# Reshaping a minibinder against a DUF1795 protein

The target was a DUF1795 domain-containing protein from Enterobacterales: MDGQRFKYPFADGYFLTPVPLENRSVHQLHFIDSDNNAYQIIINHGRLSENQDLQQFVDQEVEKMQRQVPAFSLEESSAPKALGPAQYEIMQQTHTFLYEGCLFTQHCAFIHLPLHPQINPYKRNVVILSLASPQPDAEQVEHFQDILNTFVPWE

The starting design was an 81-residue minibinder: GPDSSVIVFVLKDADGNWSIFSPDDLSPFAPVRNDPDLRKALEKAERQLAEARKRKKGRKAAIERIVRSYYREYKRIKAAR

Structure prediction before any mutation:
């Protein structure tokens, strides 16, 4: 950490910094579908514990939500699989929960990022993509899937 | 940290704006947790939803009916405040 200069990349460019202990960045992308319904796709980050695999990470997250979130329900869950041009490891889930009297549906994808000498030197990084809406439609879900199918981790 | 949940909630705030809430900050659900009448209504809805999800036929319609009933009760209790 003490002399290492890392180019931290983001959408607008990069800057030099010691390697951060943790990256907790969140990206919030706003869209409008063909029916003029607004929706959002969120990208955020997590990190595996030592010797933890993706399945165990996701199971622990779901357990926390089941205890804490009103009417939380795990509707669908995939096993870990390879996806996209880079064949990255992914799990996908669908959740529902109650908020302010409404049933929300959330589609989540959990991606175990590959090894990278500077960004992910211990292969512990997980990126999480989410689509949440009271009523996600097929166009929004298809867009979410297209994002997953085209994602390429940094080399 | 390692104890933080990474699932975030994209929820509409009181001003009508979509906001991201940290899973470790459950303040968006505090009204339901802290109000005995809202909590009772939620617990009833949770039991009804658990039973409806076991159905082979009419599952979606049963869930929708329960959610509408819960929404009406939620609004009634909130208005009484």
């Amino acid at each position: 950490m003490d002399g290492q200069r890392f180019k931290y990349p983001f959408a607008d460019g990069y800057f030099l910094t010691p390697v951060p202990l943790e990256n907790r960045s969140v990206h919030q992308l706003h869209f409008i579908d063909s029916d003029n319904n607004a929706y959002q796709i969120i990208i955020n980050h997590g990190r595996l514990s030592e010797n933890q695999d993706l399945q165990q990470f996701v199971d622990q997250e779901v357990e926390k939500m089941q205890r804490q979130v009103p009417a939380f329900s795990l509707e669908e869950s995939s096993a870990p699989k390879a996806l996209g041009p880079a064949q990255y490891e992914i799990m996908q889930q669908t959740h529902t929960f109650l908020y302010e009297g409404c049933l929300f549906t959330q589609h989540c994808a959990f991606i175990h990022l590959p090894l990278h000498p500077q960004i992910n030197p211990y292969k512990r990084n997980v990126v999480i993509l989410s689509l949440a809406s009271p009523q996600p439609d097929a166009e929004q879900v298809e867009h979410f899937q297209d994002i997953l199918n085209t994602f390429v981790p940094w080399e | 940290g390692p104890d933080s949940s990474v699932i975030v909630f994209v929820l509409k705030d009181a001003d009508g704006n979509w906001s991201i809430f940290s899973p470790d900050d459950l303040s968006p659900f505090a009204p339901v947790r802290n109000d005995p009448d809202l909590r009772k209504a939620l617990e009833k809805a949770e039991r009804q939803l658990a039973e409806a999800r076991k159905r082979k036929k009419g599952r979606k319609a049963a869930i929708e009916r329960i959610v509408r009933s819960y929404y009406r009760e939620y609004k009634r209790i909130k208005a009484a405040r």

The site spanned target strands and a helix carrying Glu61, Met65 and Gln68. The binder's N-terminal loop and first strand met hydrophobic target residues, including Met65, Phe97, Phe110 and Ile128, while its helices covered the target loops around Pro70 and Gly101.

All structures and outcomes here were computed, not measured in an assay. Each mutant was built on the best design so far, called the template.

## 1. I7M and V10A

This pair was predicted to reduce affinity. Binder Ile7 had packed against target Glu61, Met65 and Phe110, and Val10 against target Gln40 and Ile42. Alanine may have left a gap, but the mutant could not be placed reliably.

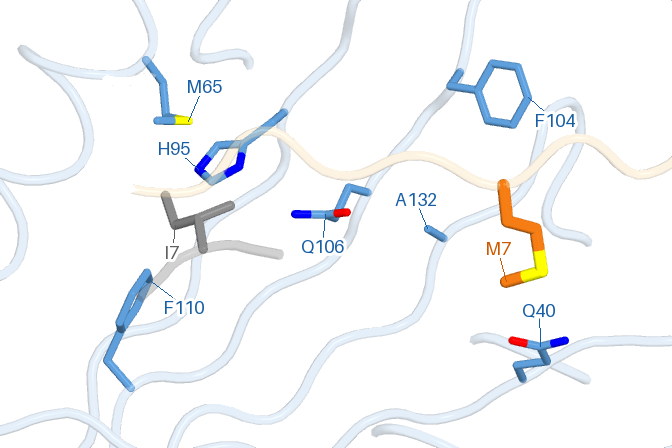
I7M overlaid on the template's pose, with the old side chain gray, the new one orange and target residues, including Met65 and Phe110, blue. Throughout, dashed lines are the polar contacts of just the one model drawn; the text follows the consensus of the predictions, so the two can differ.

## 2. V10M, L42P, R53L and Y71F

This mutant was expected to lose considerable affinity, and its pose was uncertain. Leucine cannot reproduce binder Arg53's salt bridge to target Glu75, and proline may have disrupted the binder's second helix.

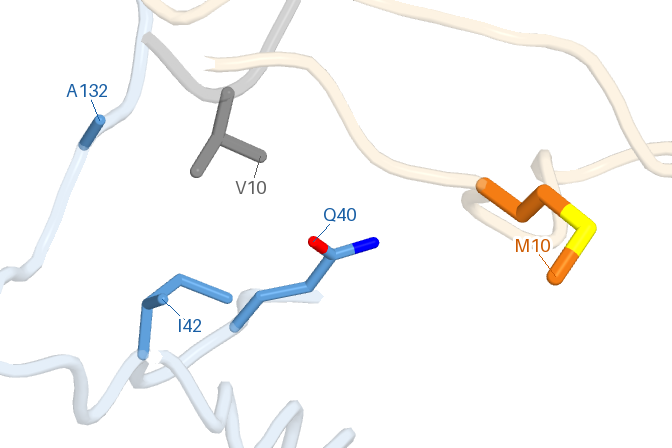
V10M overlaid on the template's pose, with target Gln40, Ile42 and Ala132.

## 3. I63A and Y71I

These substitutions seemed to hurt predicted binding badly. Binder Ile63 had grazed target Leu103, while Tyr71 lay against target Gly101 and Cys102. Smaller side chains may have loosened the third helix's fit, though no dependable pose emerged.

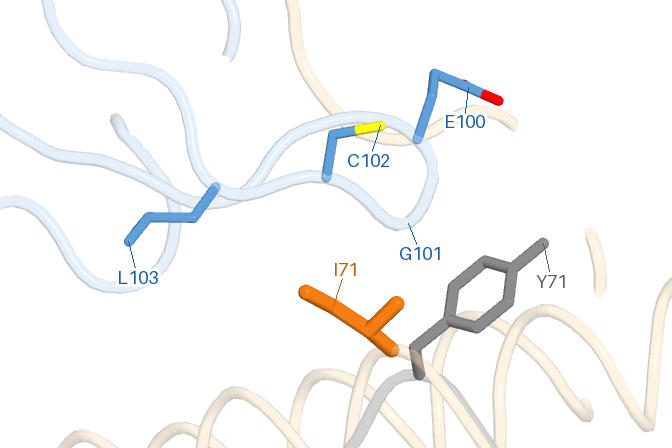
Y71I beside target Glu100, Gly101, Cys102 and Leu103.

## 4. R53K and Y70Q

Modelled with the target, this looked like a much weaker binder, with no settled position. Lysine keeps the charge but may not reach both target Glu75 and Thr96 as arginine did. Glutamine removed the ring that had covered target Leu98 and Gly101.

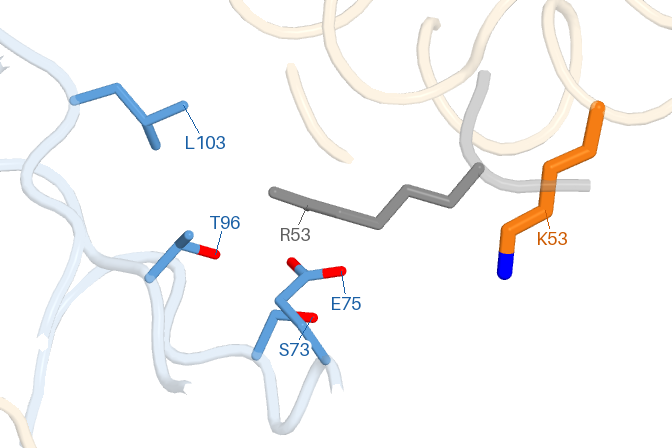
R53K superimposed on the template's pose, with target Glu75 and Thr96.

## 5. L42H and Y74W

The prediction classed this pair as affinity-reducing. Polar histidine replaced a leucine resting on target Pro70 and Leu98, and tryptophan enlarged the ring beside target Glu100 and Gly101. Either might have fitted poorly; the complex was too uncertain to tell.

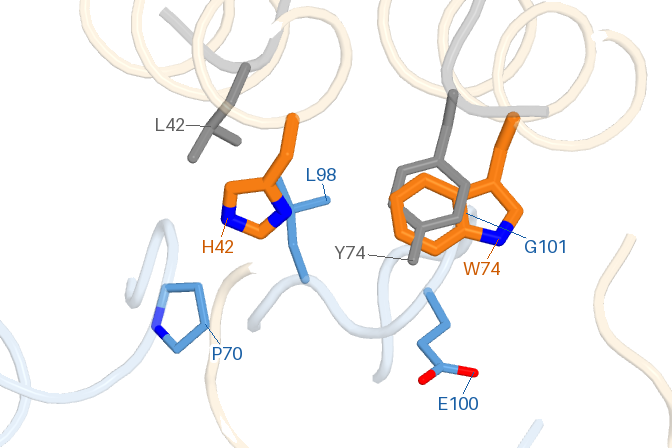
Y74W and L42H near target Pro70, Leu98, Glu100 and Gly101.

## 6. V6L and R53V

A large loss of affinity was predicted. Binder Val6 had nestled among target Gly46, Phe57, Glu61 and Ile128, where leucine might be crowded, and R53V removed the charge paired with target Glu75. No reliable pose supported either explanation.

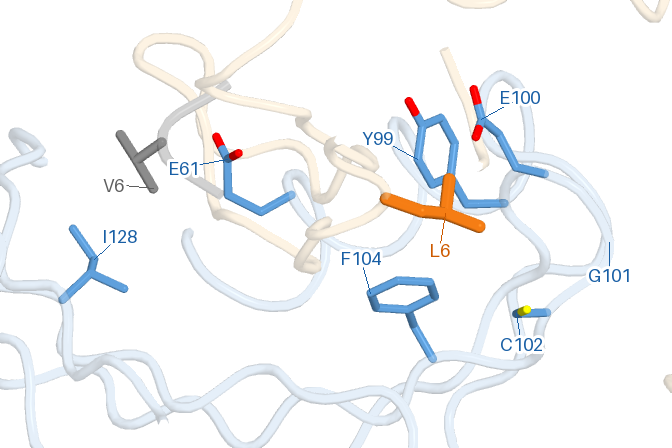
V6L overlaid on the template's pose, with target residues including Glu61, Tyr99 and Ile128.

## 7. S5E, K12E, R33H and L42K

Together these appeared very harmful to computed binding, leaving the placement unresolved. Binder Ser5 had hydrogen-bonded to target Glu61, which glutamate could repel. L42K also put a charge where leucine had met hydrophobic target Pro70 and Leu98.

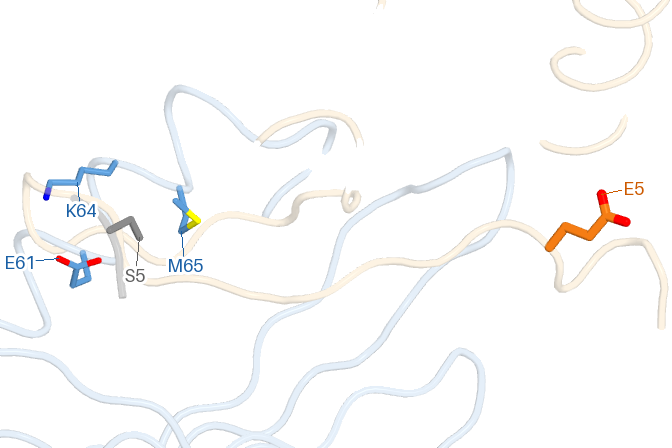
S5E superimposed on the template's pose, with target Glu61, Lys64 and Met65.

## 8. I7M, V8L, P23L and Y71R

In the modelled complex, this was seemingly a much stronger binder, and it became the template. Binder Met7 kept isoleucine's contacts and also reached target Ile128. Leu8 added packing on target Val26 and Asn44 while retaining its backbone hydrogen bond to Gln106.

Binder Leu23 extended from target Met65 to Lys64 and Gln68, and Arg71 traded contact with target Cys102 for a hydrogen bond to the Gly101 backbone. Longer nonpolar side chains plausibly filled the site better, though no single substitution could be credited.

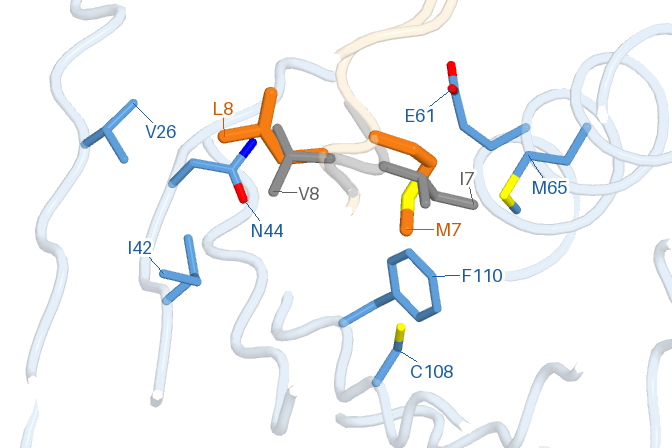
I7M and V8L among target Val26, Asn44, Met65 and Phe110.

## 9. D3G, S5D, I20V and Y70V

This set was computed to be strongly affinity-reducing, without a trustworthy pose. Binder Asp3 had formed a salt bridge with target Arg67, which glycine cannot. Asp5 risked repelling target Glu61, and Val70 lacked the ring that had covered target Leu98.

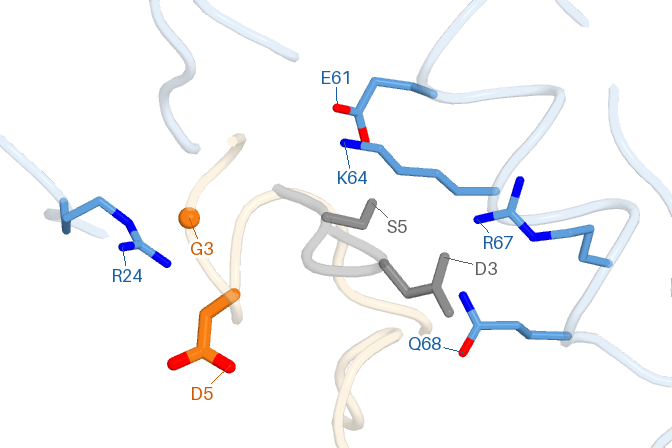
S5D and D3G overlaid on the template's pose, with target Glu61, Lys64 and Arg67.

## 10. M7I and W18Y

The mutant was predicted to lose much affinity. Binder Ile7 missed target Glu61 and Ile128. Trp18 had spread across target His30, Ala38, Tyr39 and Gln40, whereas tyrosine held only Gln40, suggesting lost coverage at both positions.

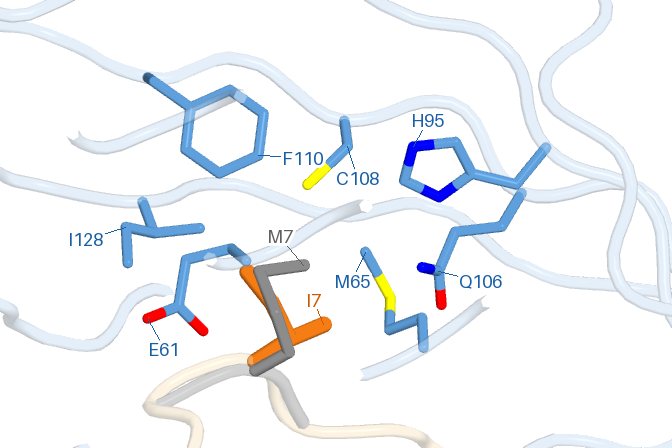
M7I with target Glu61, Met65, Phe110 and Ile128.

## 11. M7I and K75E

This pair seemed to hurt modelled binding. Binder residue 7 again lost target Ile128, while residue 75 made no lasting contact in either form. That pointed toward methionine's reach, although the charge reversal could have acted indirectly.

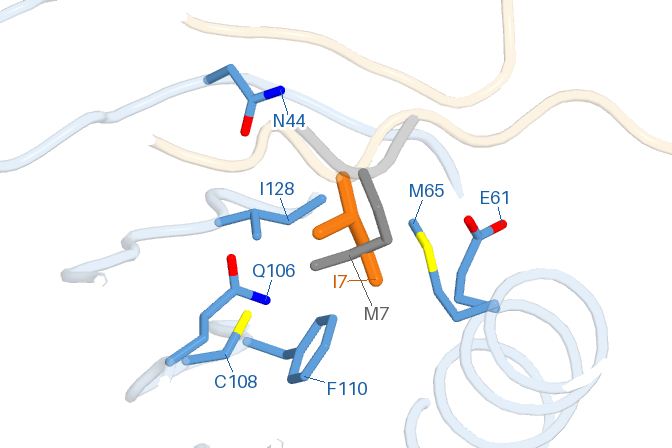
M7I near target Asn44, Met65, Phe110 and Ile128.

## 12. M7I and L23P

The model suggested a much weaker binder. Binder Ile7 picked up target Val62 and His95 but lost Ile128, and Pro23 exchanged target Lys64 for Val69. Binder Asp3's salt bridge to target Arg67 also vanished. The new contacts apparently did not compensate.

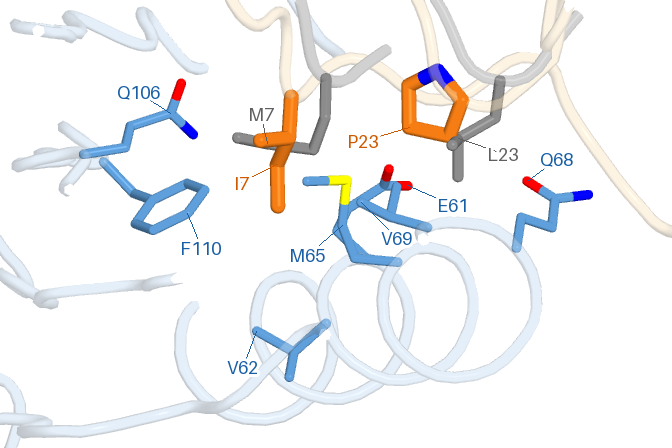
M7I and L23P beside target Val62, Met65, Gln68 and Val69.

## 13. S4E and L26N

This pair was predicted to enhance affinity and was carried into the template. Binder Glu4 only brushed target Lys64, losing a backbone hydrogen bond, and Asn26 gave up leucine's packing on target Gln68. Elsewhere, binder Ser5 and Leu11 gained packing on target Lys64 and Phe104, respectively, while other contacts disappeared. These shifts did not clearly explain the gain.

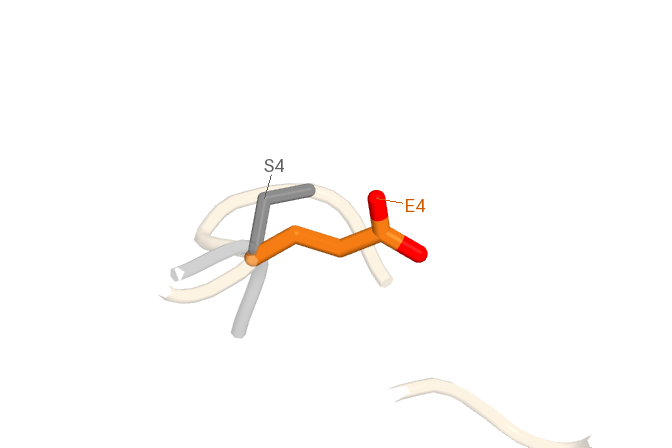
S4E, with no target residue near enough to draw.

## 14. M7I, W18F, R33F and S69N

Affinity was expected to fall sharply. Binder Phe33 packed on target Gln68 and Pro70 but lost arginine's hydrogen bond to the Gln68 backbone, one possible cause. Binder Ile7 retained target Ile128 this time, Phe18 kept tryptophan's partners, and Asn69 stayed off the interface.

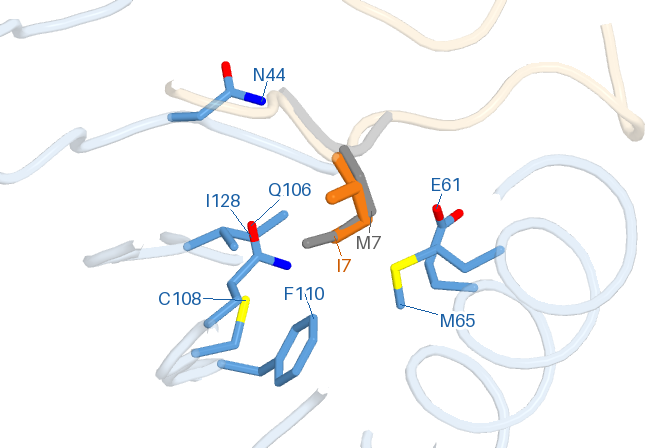
M7I among target Glu61, Met65, Phe110 and Ile128.

## 15. V6S and I20V

These seemed not to matter for predicted binding, so the template stayed. Binder Ser6 lost valine's packing but kept the backbone hydrogen bonds to target Asn44 and Glu61, which perhaps mattered more. Binder residue 20 only skimmed the target either way.

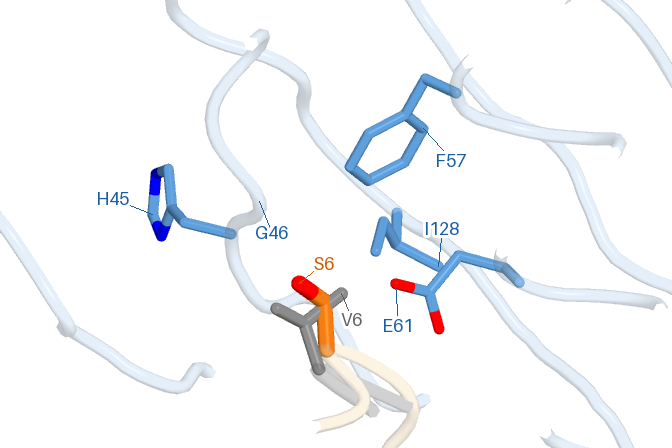
V6S near target Gly46, Phe57, Glu61 and Ile128.

## 16. I20V and P28L

As modelled, this mutant appeared to bind far more weakly. Binder Val20 packed on target Gln28, and Leu28 still met target Tyr99, but binder Phe21 and Phe29 lost target Tyr99 and Phe97, respectively. Since I20V had been tolerated alongside V6S, losing proline's rigidity was the likelier cause.

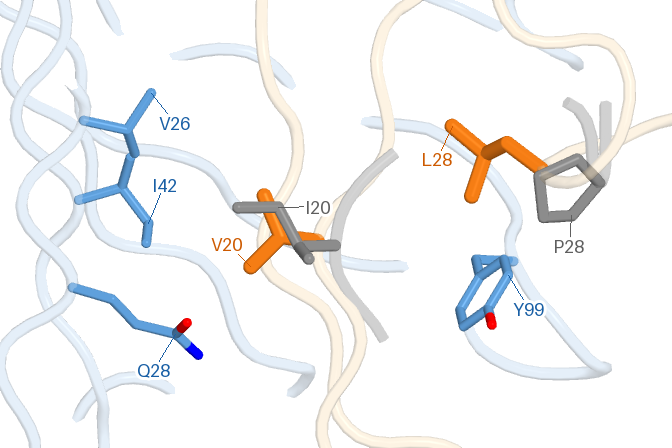
I20V and P28L with target Val26, Gln28, Ile42 and Tyr99.

## 17. M7I, L8V, W18F and R71N

The prediction marked this set as strongly affinity-reducing. Binder residue 8 swapped target Val26 for Ile42, and binder Phe21 lost target Tyr99. The other substituted positions kept their partners, so contacts explained little of the drop.

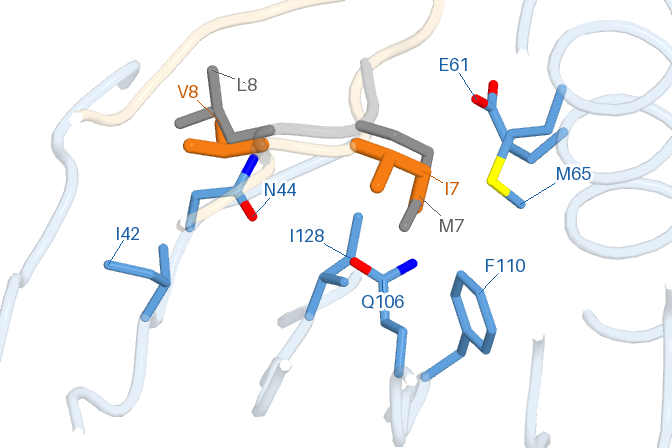
M7I and L8V beside target Ile42, Asn44, Met65 and Phe110.

## 18. M7N, W18A, D24K and P28I

This mutant was predicted to lose substantial affinity. Binder Asn7 replaced hydrophobic packing with a hydrogen bond to target Glu61, while Ser5 and Val6 lost theirs to that residue. Binder Ala18 scarcely reached target Gln40, Ile28 stayed on target Tyr99, and Lys24 made no stable contact. Lost nonpolar packing probably contributed.

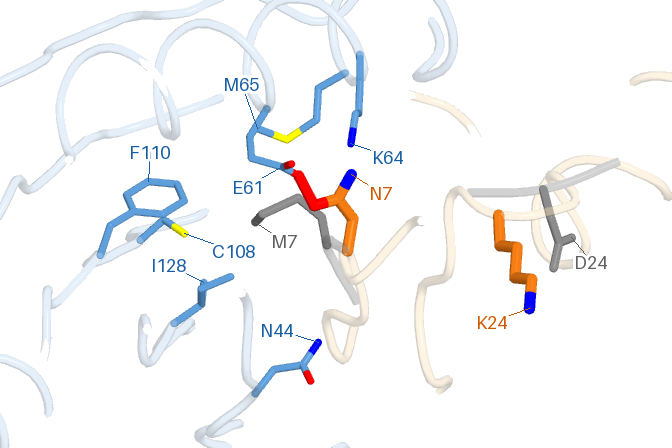
M7N and D24K with target Glu61, Lys64, Met65 and Phe110.

## The final design

Mutant 13 was best overall, with far stronger predicted binding than the start. It carried S4E, I7M, V8L, P23L, L26N and Y71R.

Its sequence was: GPDESVMLFVLKDADGNWSIFSLDDNSPFAPVRNDPDLRKALEKAERQLAEARKRKKGRKAAIERIVRSYRREYKRIKAAR

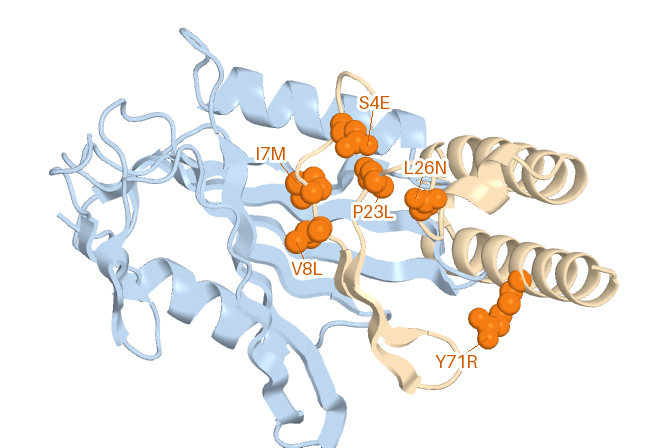
The final complex, with the target pale blue, the binder pale orange and side chains that differ from the start as orange spheres.

## What this target wants

The predictions favored long nonpolar side chains in the binder's loops: Met7 against target Met65, Phe110 and Ile128, Leu8 against target Val26 and Asn44, and Leu23 along the target helix. They also favored keeping binder Trp18's broad ring and Pro28. Binder Phe9, Leu11 and Phe29 packed around target Phe97 but were never varied.

On the binder's helices, the preferred design kept Arg33 for the target Gln68 backbone, Arg53 for target Glu75, Leu42 on target Pro70, and Tyr70, Arg71 and Tyr74 around target Gly101.

The predictions disfavored acidic residues at binder position 5, isoleucine or asparagine at 7, smaller side chains at 18 or 70, and replacing Leu42 or Arg53. Because substitutions always came in groups, each of these preferences remains an inference.